Client: The target is the NIF system FeS cluster assembly NifU N-terminal domain-containing protein from Acidobacteriota.

Target sequence: MYSPQLLDHFQNPRNAGEVLNPDASVQIENPACGDILKLSIRISDDRIAEIRFLAKGCVPAMACASLLTELLLGRTVEDAHKLRREELVLKIGGLPEASVHASHLALDAWIALQKEFKT

Starting minibinder: MKKLKLEQVGRALYVYSMVDAEDVEEYESGEEFVMDKVEEAVEEFGFDPDNITLEDLKKLKKKLSKYFKEEYGIDDVEEFFDELIEVLEQ

Modelled complex:
Amino acid sequence: MYSPQLLDHFQNPRNAGEVLNPDASVQIENPACGDILKLSIRISDDRIAEIRFLAKGCVPAMACASLLTELLLGRTVEDAHKLRREELVLKIGGLPEASVHASHLALDAWIALQKEFKT
Amino acid sequence: MKKLKLEQVGRALYVYSMVDAEDVEEYESGEEFVMDKVEEAVEEFGFDPDNITLEDLKKLKKKLSKYFKEEYGIDDVEEFFDELIEVLEQ
């Protein structure tokens, strides 16, 4: 059963798209299921000024990516670095065991993105 | 029961299809392209853009899956609509 928060993020994705002239962008793919997540980001004054996503995958994968961008937008890079997968799972309203991979894909993409704009 | 709006369908389809702005240069963005195509289908069938029904989604699936595949080689629009329909049937 999907939570109301999960369904909301699937049906009403936040920060959809690609950042123009980004400071960093990544594409992560889960080869086992074919889920794809693209993230792009622009940083200004040590804060995440813009972050956007595109995601092709199951309902939870798209929802977790949407929530990820919402949680990161406006945070300082230092605060954003501290984001944990458990926070994502909590704020999406929980994930069925079969859907846990969606939170890992989102976090893996964020970790990969940070390597591209490292301080 | 939450009402599904056209703009939500279009934005979610844009996210899923990953339409690249370079492939649709007539538009300023991939999102604008996808929204325009969803709006064209609504106008053709007379859907209420503030209350998209399950039957409306089935018509969108048929029309847009064919259009995106034939005109732009985008094969996964049918799968997106199947996922959305399945969620709404729960």

Consultant: All structures and binding effects discussed here are computed predictions rather than measurements.

Client: The first design is Arg11Tyr + Val87Leu. Binder Arg11 rests on target Pro13 and Ala16, and binder Val87 on target Leu7 and Val59. What happens?

Consultant: The predicted effect is strongly negative. Tyr11 adds a hydrogen bond to the target's Ala16 backbone, and Leu87 also reaches target Tyr2 and Phe10. These gains don't explain the loss, and neither substitution can be blamed alone. The starting design remains the baseline.

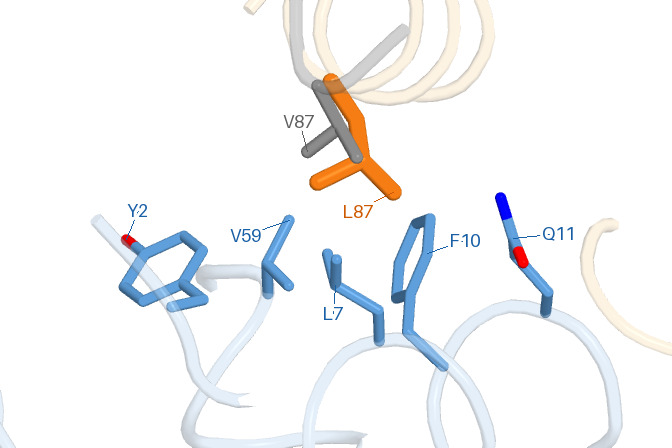
Val87Leu, with the old side chain gray, the new one orange, and target Tyr2, Leu7, Phe10, Gln11 and Val59 blue. Throughout, dashed lines are the polar contacts of just the one model drawn; the text goes by what most predictions agree on, which may be fewer bonds.

Client: What about Tyr14Asp? The tyrosine lies against target Ala16, Gly17 and Leu54.

Consultant: It has a large negative predicted effect. Asp14 only grazes Leu54, and binder Arg11 loses target Ala16. A short, charged side chain probably covers this mostly nonpolar patch poorly.

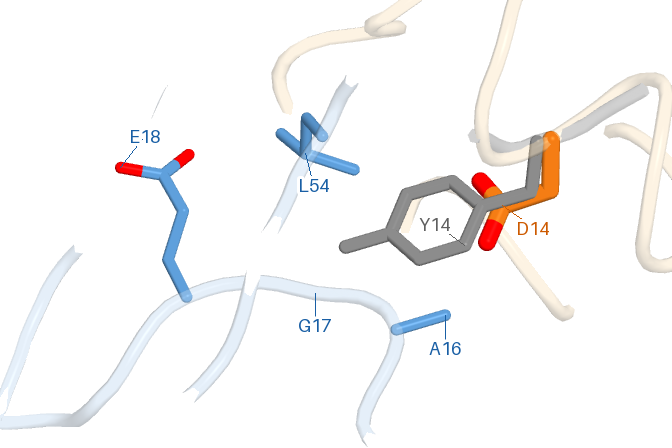
Tyr14Asp beside target Ala16, Gly17, Glu18 and Leu54.

Client: And Ser17Thr, in the binder's first helix, where the serine just brushes target Lys56?

Consultant: The predicted effect is positive, so Thr17 enters the baseline. It still hardly meets Lys56, but binder Val87 gains target Phe10. The benefit may be indirect, through a shift in how the binder sits.

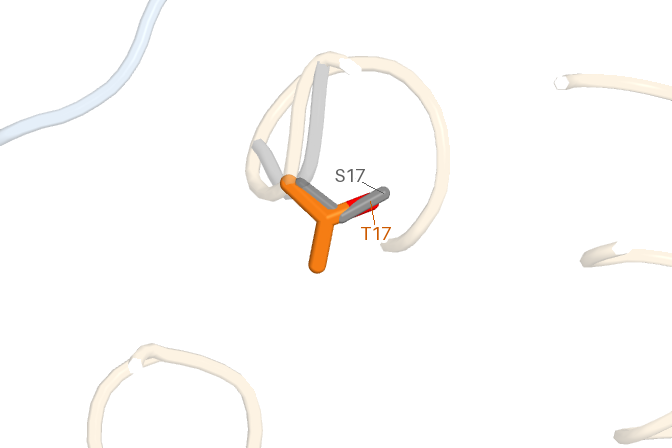
Ser17Thr, with no target residue near enough to draw.

Client: How does Tyr14Phe fare? Tyr14 now contacts target Gly17 and Leu54.

Consultant: The prediction is negative. Phe14 keeps both and adds target Ala16, yet binder Val87 loses target Phe10, and binder Gln90 its hydrogen bond to target Tyr2. A ring alone seems insufficient, though no contact explains the hydroxyl's role.

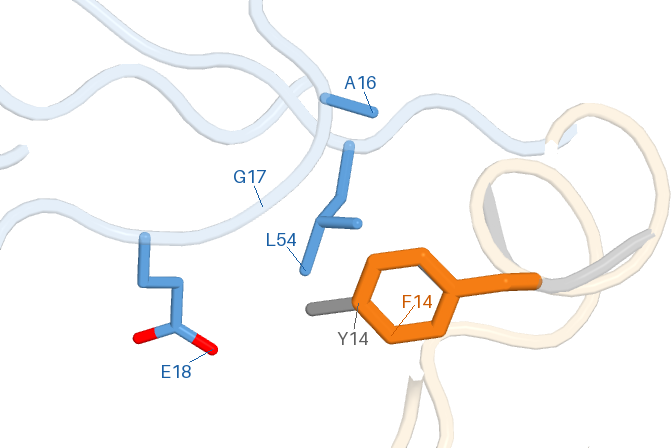
Tyr14Phe beside target Ala16, Gly17, Glu18 and Leu54.

Client: Gln90Met changes the binder's C-terminal residue, which touches target Met1 and hydrogen-bonds to the target's Tyr2 backbone.

Consultant: Its predicted effect is negative. Met90 finds no lasting contact, and binder Phe80 leaves target Phe10. Losing the amide as a hydrogen-bonding group is a plausible cause.

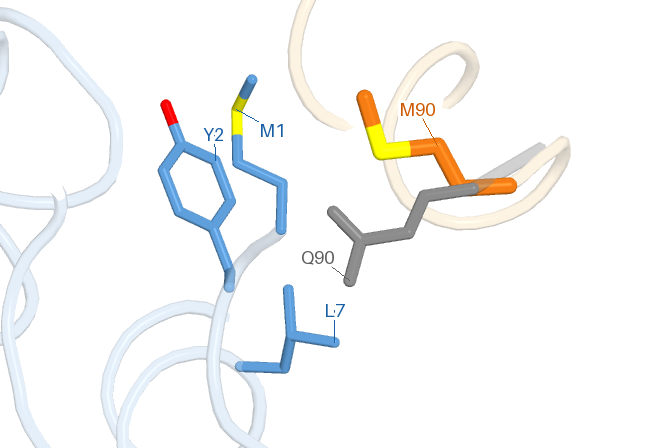
Gln90Met with target Met1, Tyr2 and Leu7.

Client: What does Gln8Ser do? The glutamine skims target Gln11 and Asn12.

Consultant: The predicted effect is neutral, and the baseline stays. Ser8 hydrogen-bonds to Asn12, but that may merely replace a bond to water.

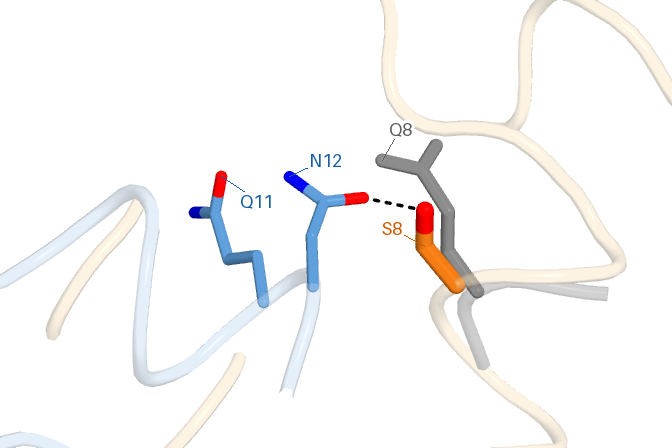
Gln8Ser near target Gln11 and Asn12.

Client: And Val19Ile, at a binder loop position without consistent target contact?

Consultant: Essentially no change is predicted, so Val19 stays. Ile19 is also clear of the target, probably leaving its extra carbon nothing to bury there. Binder Asp20 approaches the like-charged target Glu18 without evident cost.

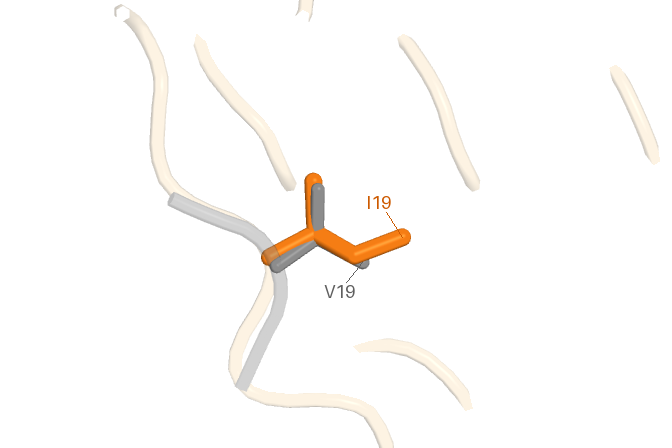
Val19Ile, with no target residue close enough to show.

Client: Next is Val15Ala. Val15 nestles among target Pro13, Ala16, Phe53, Leu54, Ala55 and Met62, with a backbone-to-backbone hydrogen bond to Ala55.

Consultant: The prediction comes out neutral, and valine is retained. Ala15 keeps only Phe53, Met62 and the hydrogen bond. That suggests the backbone link to the target's strand matters more than filling the space.

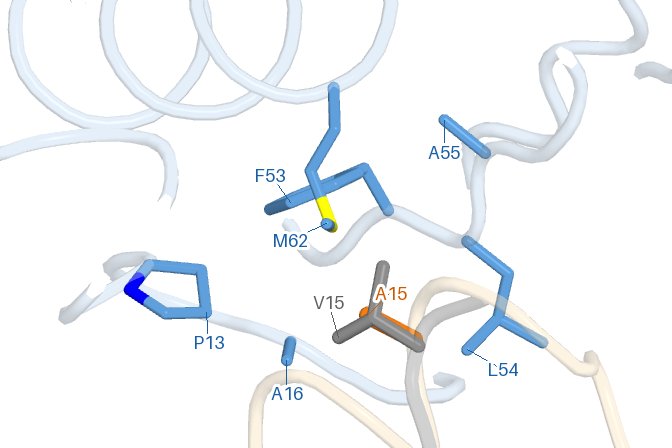
Val15Ala among target Pro13, Ala16, Phe53, Leu54, Ala55 and Met62.

Client: What about Val15Trp + Leu84Lys? That changes the same valine, plus a leucine in the binder's fourth helix that leans on target Phe10.

Consultant: The predicted effect is strongly negative, and no reliable bound arrangement emerges. Tryptophan may crowd the backbone link, and lysine may put charge against a nonpolar ring, but this design cannot separate the two.

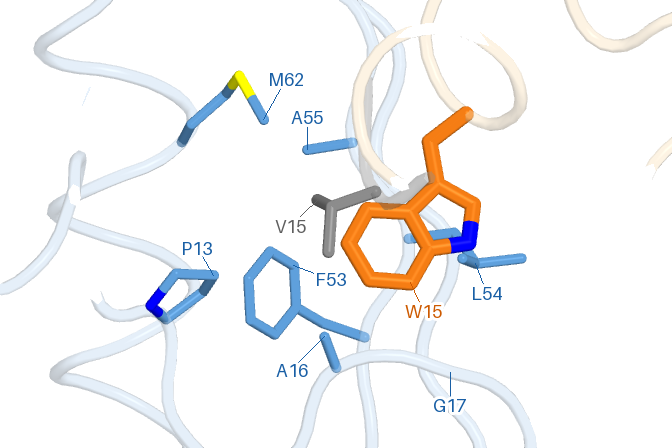
Val15Trp among target Pro13, Ala16, Gly17, Phe53, Leu54, Ala55 and Met62.

Client: Then Arg11Pro + Val87Arg? Arg11 now hydrogen-bonds to target Asn12 and touches Pro13 and Ala16, while Val87 meets target Tyr2, Leu7, Phe10 and Val59.

Consultant: A large negative effect is predicted, with the binder's placement uncertain. Proline could disrupt the first helix, and arginine could be a poor match for the hydrophobic patch. Either or both may be responsible.

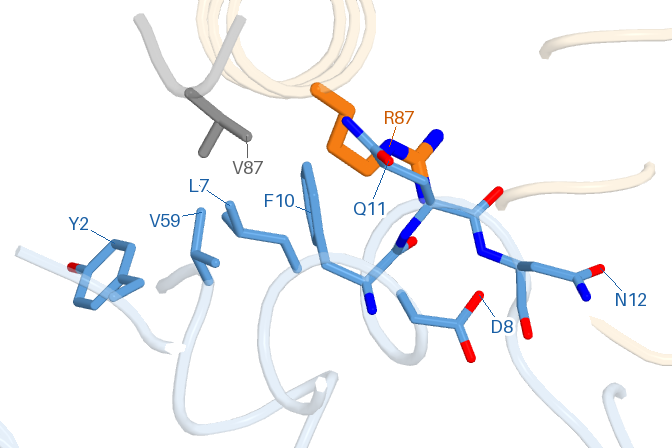
Val87Arg laid onto the earlier design's pose, near target Tyr2, Leu7, Phe10 and Val59.

Client: How about Leu84Ala alone, at the contact with target Phe10?

Consultant: The predicted effect is strongly negative, and the binder cannot be placed with confidence. Alanine is probably too short to cover Phe10, and the leucine may also support the binder's own fold.

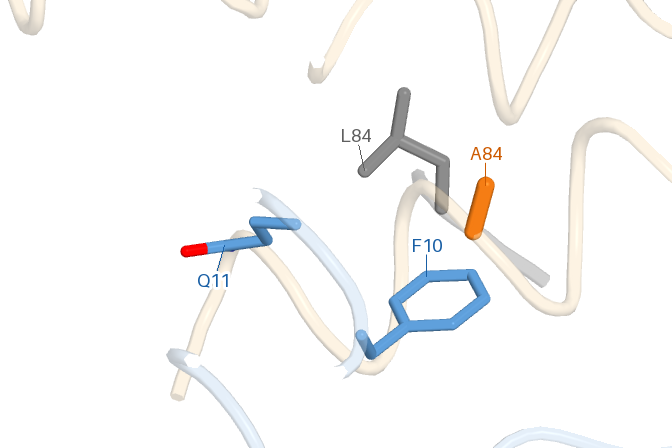
Leu84Ala laid onto the earlier design's pose, beside target Phe10 and Gln11.

Client: Next is Tyr16Val + Leu84Trp. Tyr16 lies along target Lys56, and Leu84 against target Phe10.

Consultant: Together they have a negative predicted effect. Val16 touches target Met62 instead, Trp84 spans target Phe10 and Gln11, and binder Glu83 gains target Cys58 and a hydrogen bond to the Val59 backbone. However, binder Ala12, Val15 and Val87 lose target Pro13, Ala16 and Phe10, respectively. The pair may shift the binder into a poorer fit.

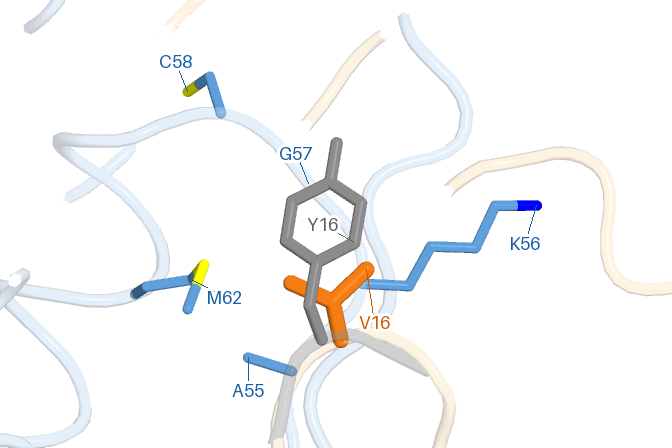
Tyr16Val with target Ala55, Lys56, Gly57, Cys58 and Met62.

Client: What of Asp76His? This binder loop residue forms a salt bridge with target Lys56.

Consultant: The prediction is negative. His76 touches Lys56, but the salt bridge is gone. A mostly uncharged histidine probably cannot replace the carboxylate's attraction to the lysine.

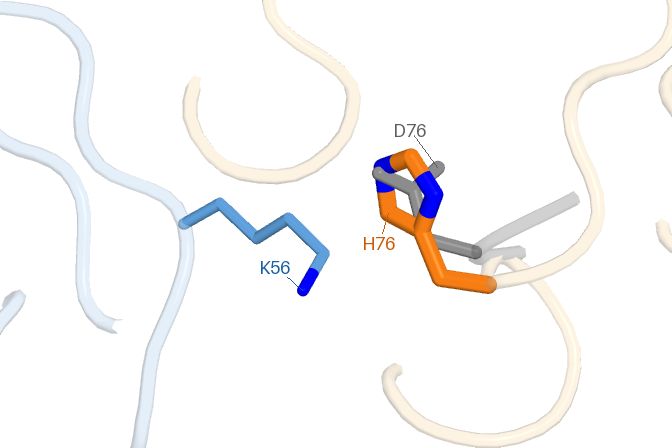
Asp76His beside target Lys56.

Client: And Met18Phe? From a binder loop, Met18 stretches over Ile36, Lys38, Leu54, Ala55 and Lys56 on the target's strands.

Consultant: Here the predicted effect is strongly negative. Phe18 touches the same residues, so contacts alone don't explain it. Flexible methionine may follow this surface in a way a rigid ring cannot.

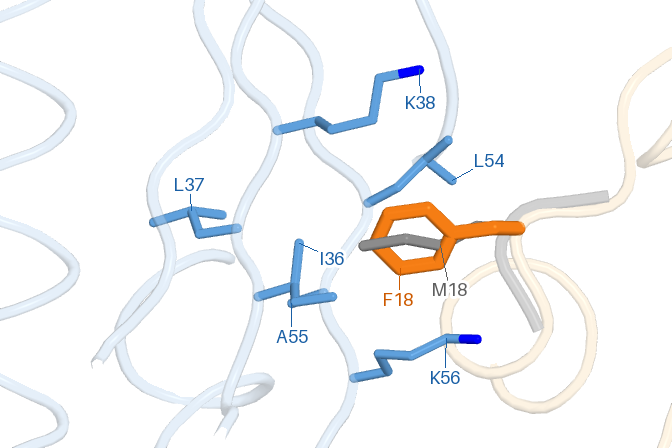
Met18Phe against target Ile36, Leu37, Lys38, Leu54, Ala55 and Lys56.

Client: What happens with Ala12Leu, in the first helix, where alanine touches target Pro13?

Consultant: The predicted effect is positive, and Leu12 joins Thr17 in the baseline. It keeps Pro13 and reaches target Phe10. That hydrophobic contact apparently outweighs what binder Val15, Phe80 and Glu83 lose with target Pro13, Phe10 and Val59, respectively.

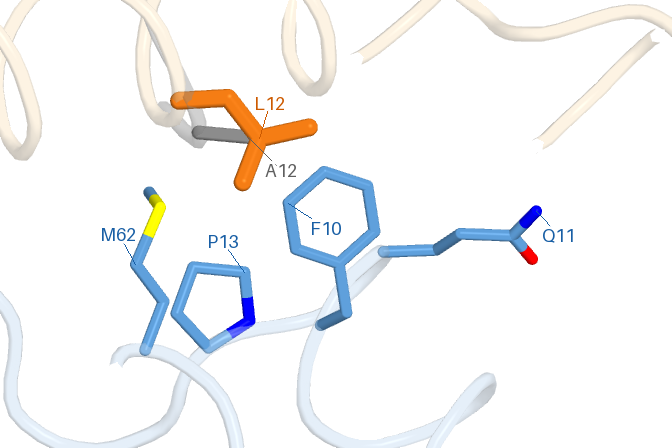
Ala12Leu with target Phe10, Gln11, Pro13 and Met62.

Client: Then Leu12Met + Glu83Asn? Leu12 sits on target Phe10 and Pro13, while Glu83 only grazes target Val59.

Consultant: A positive effect is predicted, and both enter the baseline. Met12 adds target Gln11, and Asn83 brushes target Gly57 and Val59. Binder Val15 regains target Pro13, although binder Met18 loses target Ala55 and binder Asp20 nears target Glu18. Methionine's reach or the removal of a charge could help, but neither is isolated.

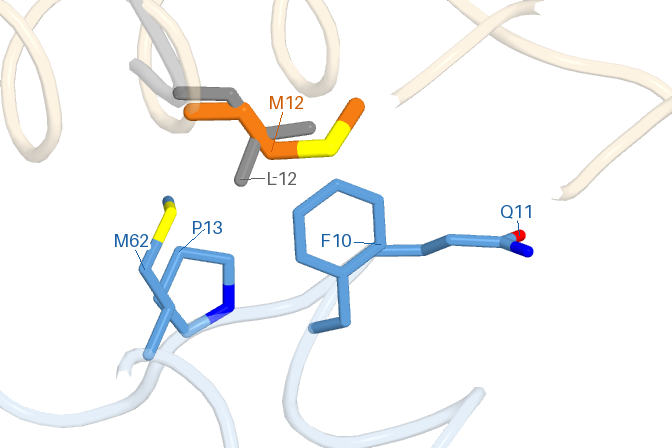
Leu12Met with target Phe10, Gln11, Pro13 and Met62.

Client: How about Asp20Ser + Tyr67Phe? Asp20 sits near the similarly negative target Glu18, and Tyr67, in the binder's third helix, has no persistent target contact.

Consultant: The predicted effect is neutral, so neither is kept. Ser20 scarcely meets Glu18 and Phe67 stays off the target, while binder Tyr14 gains target Ala16 and binder Gln90 gains target Met1. The repulsion may have been weak, perhaps screened by water.

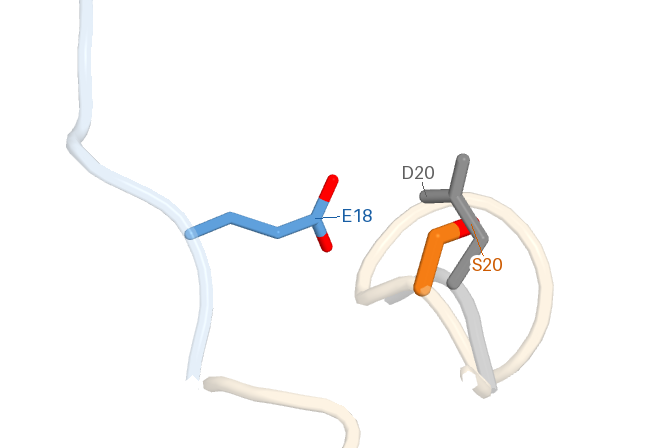
Asp20Ser near target Glu18.

Client: And Glu26Gly, at a binder loop position with no regular target contact?

Consultant: The prediction is about unchanged, and the baseline stands. Binder Tyr16 loses target Gly57, but Gly26 itself stays outside the interface, which probably explains the indifference.

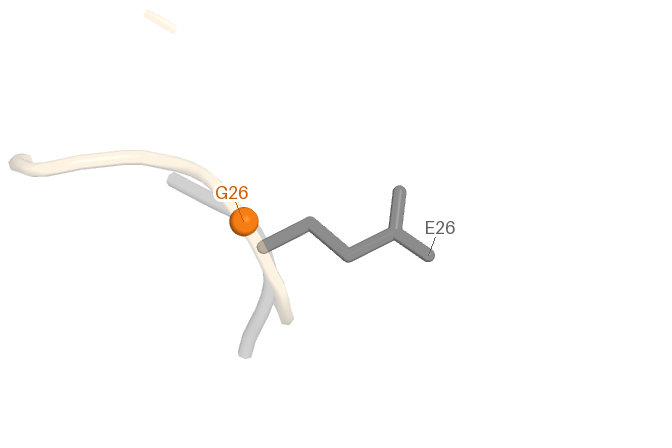
Glu26Gly, with no target residue within drawing range.

Client: Which design is best overall?

Consultant: The one carrying Ala12Met + Ser17Thr + Glu83Asn. Its predicted effect relative to the start is strongly positive, and its interface is modelled with confidence.

Final sequence: MKKLKLEQVGRMLYVYTMVDAEDVEEYESGEEFVMDKVEEAVEEFGFDPDNITLEDLKKLKKKLSKYFKEEYGIDDVEEFFDNLIEVLEQ

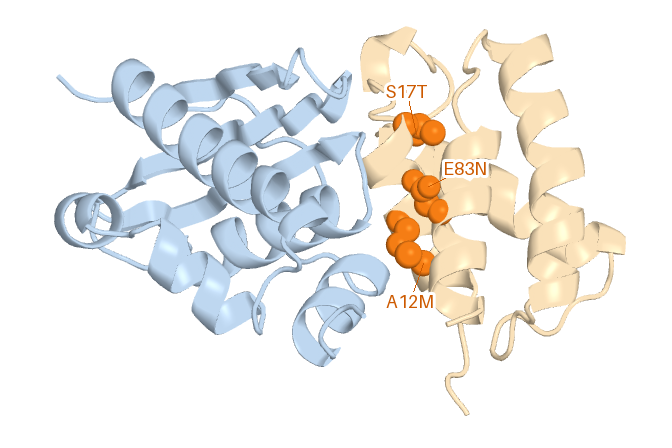
The whole final complex, with the target pale blue, the binder pale orange, and side chains that differ from the start as orange spheres.

Client: So what does this target want from a binder?

Consultant: The predictions favor nonpolar coverage around target Phe10, from binder Leu84, Val87, and leucine or methionine at position 12. Along the target's strands, they favor binder Tyr14 against Leu54, a flexible Met18, and a negative Asp76 opposite Lys56. Binder position 15 supplies a backbone hydrogen bond to target Ala55 and accepts valine or alanine. In the binder, threonine is also preferred to serine at 17 and glutamine to methionine at 90, while Asn83 is supported only alongside Met12.

They disfavor shrinking binder Leu84 to alanine, or placing phenylalanine at 18, aspartate or phenylalanine at 14, or histidine at 76. Charges facing the Phe10 patch, tryptophan at 15 and proline in the first helix also look risky, though that evidence comes from paired substitutions. Extra contacts alone do not ensure better predicted binding.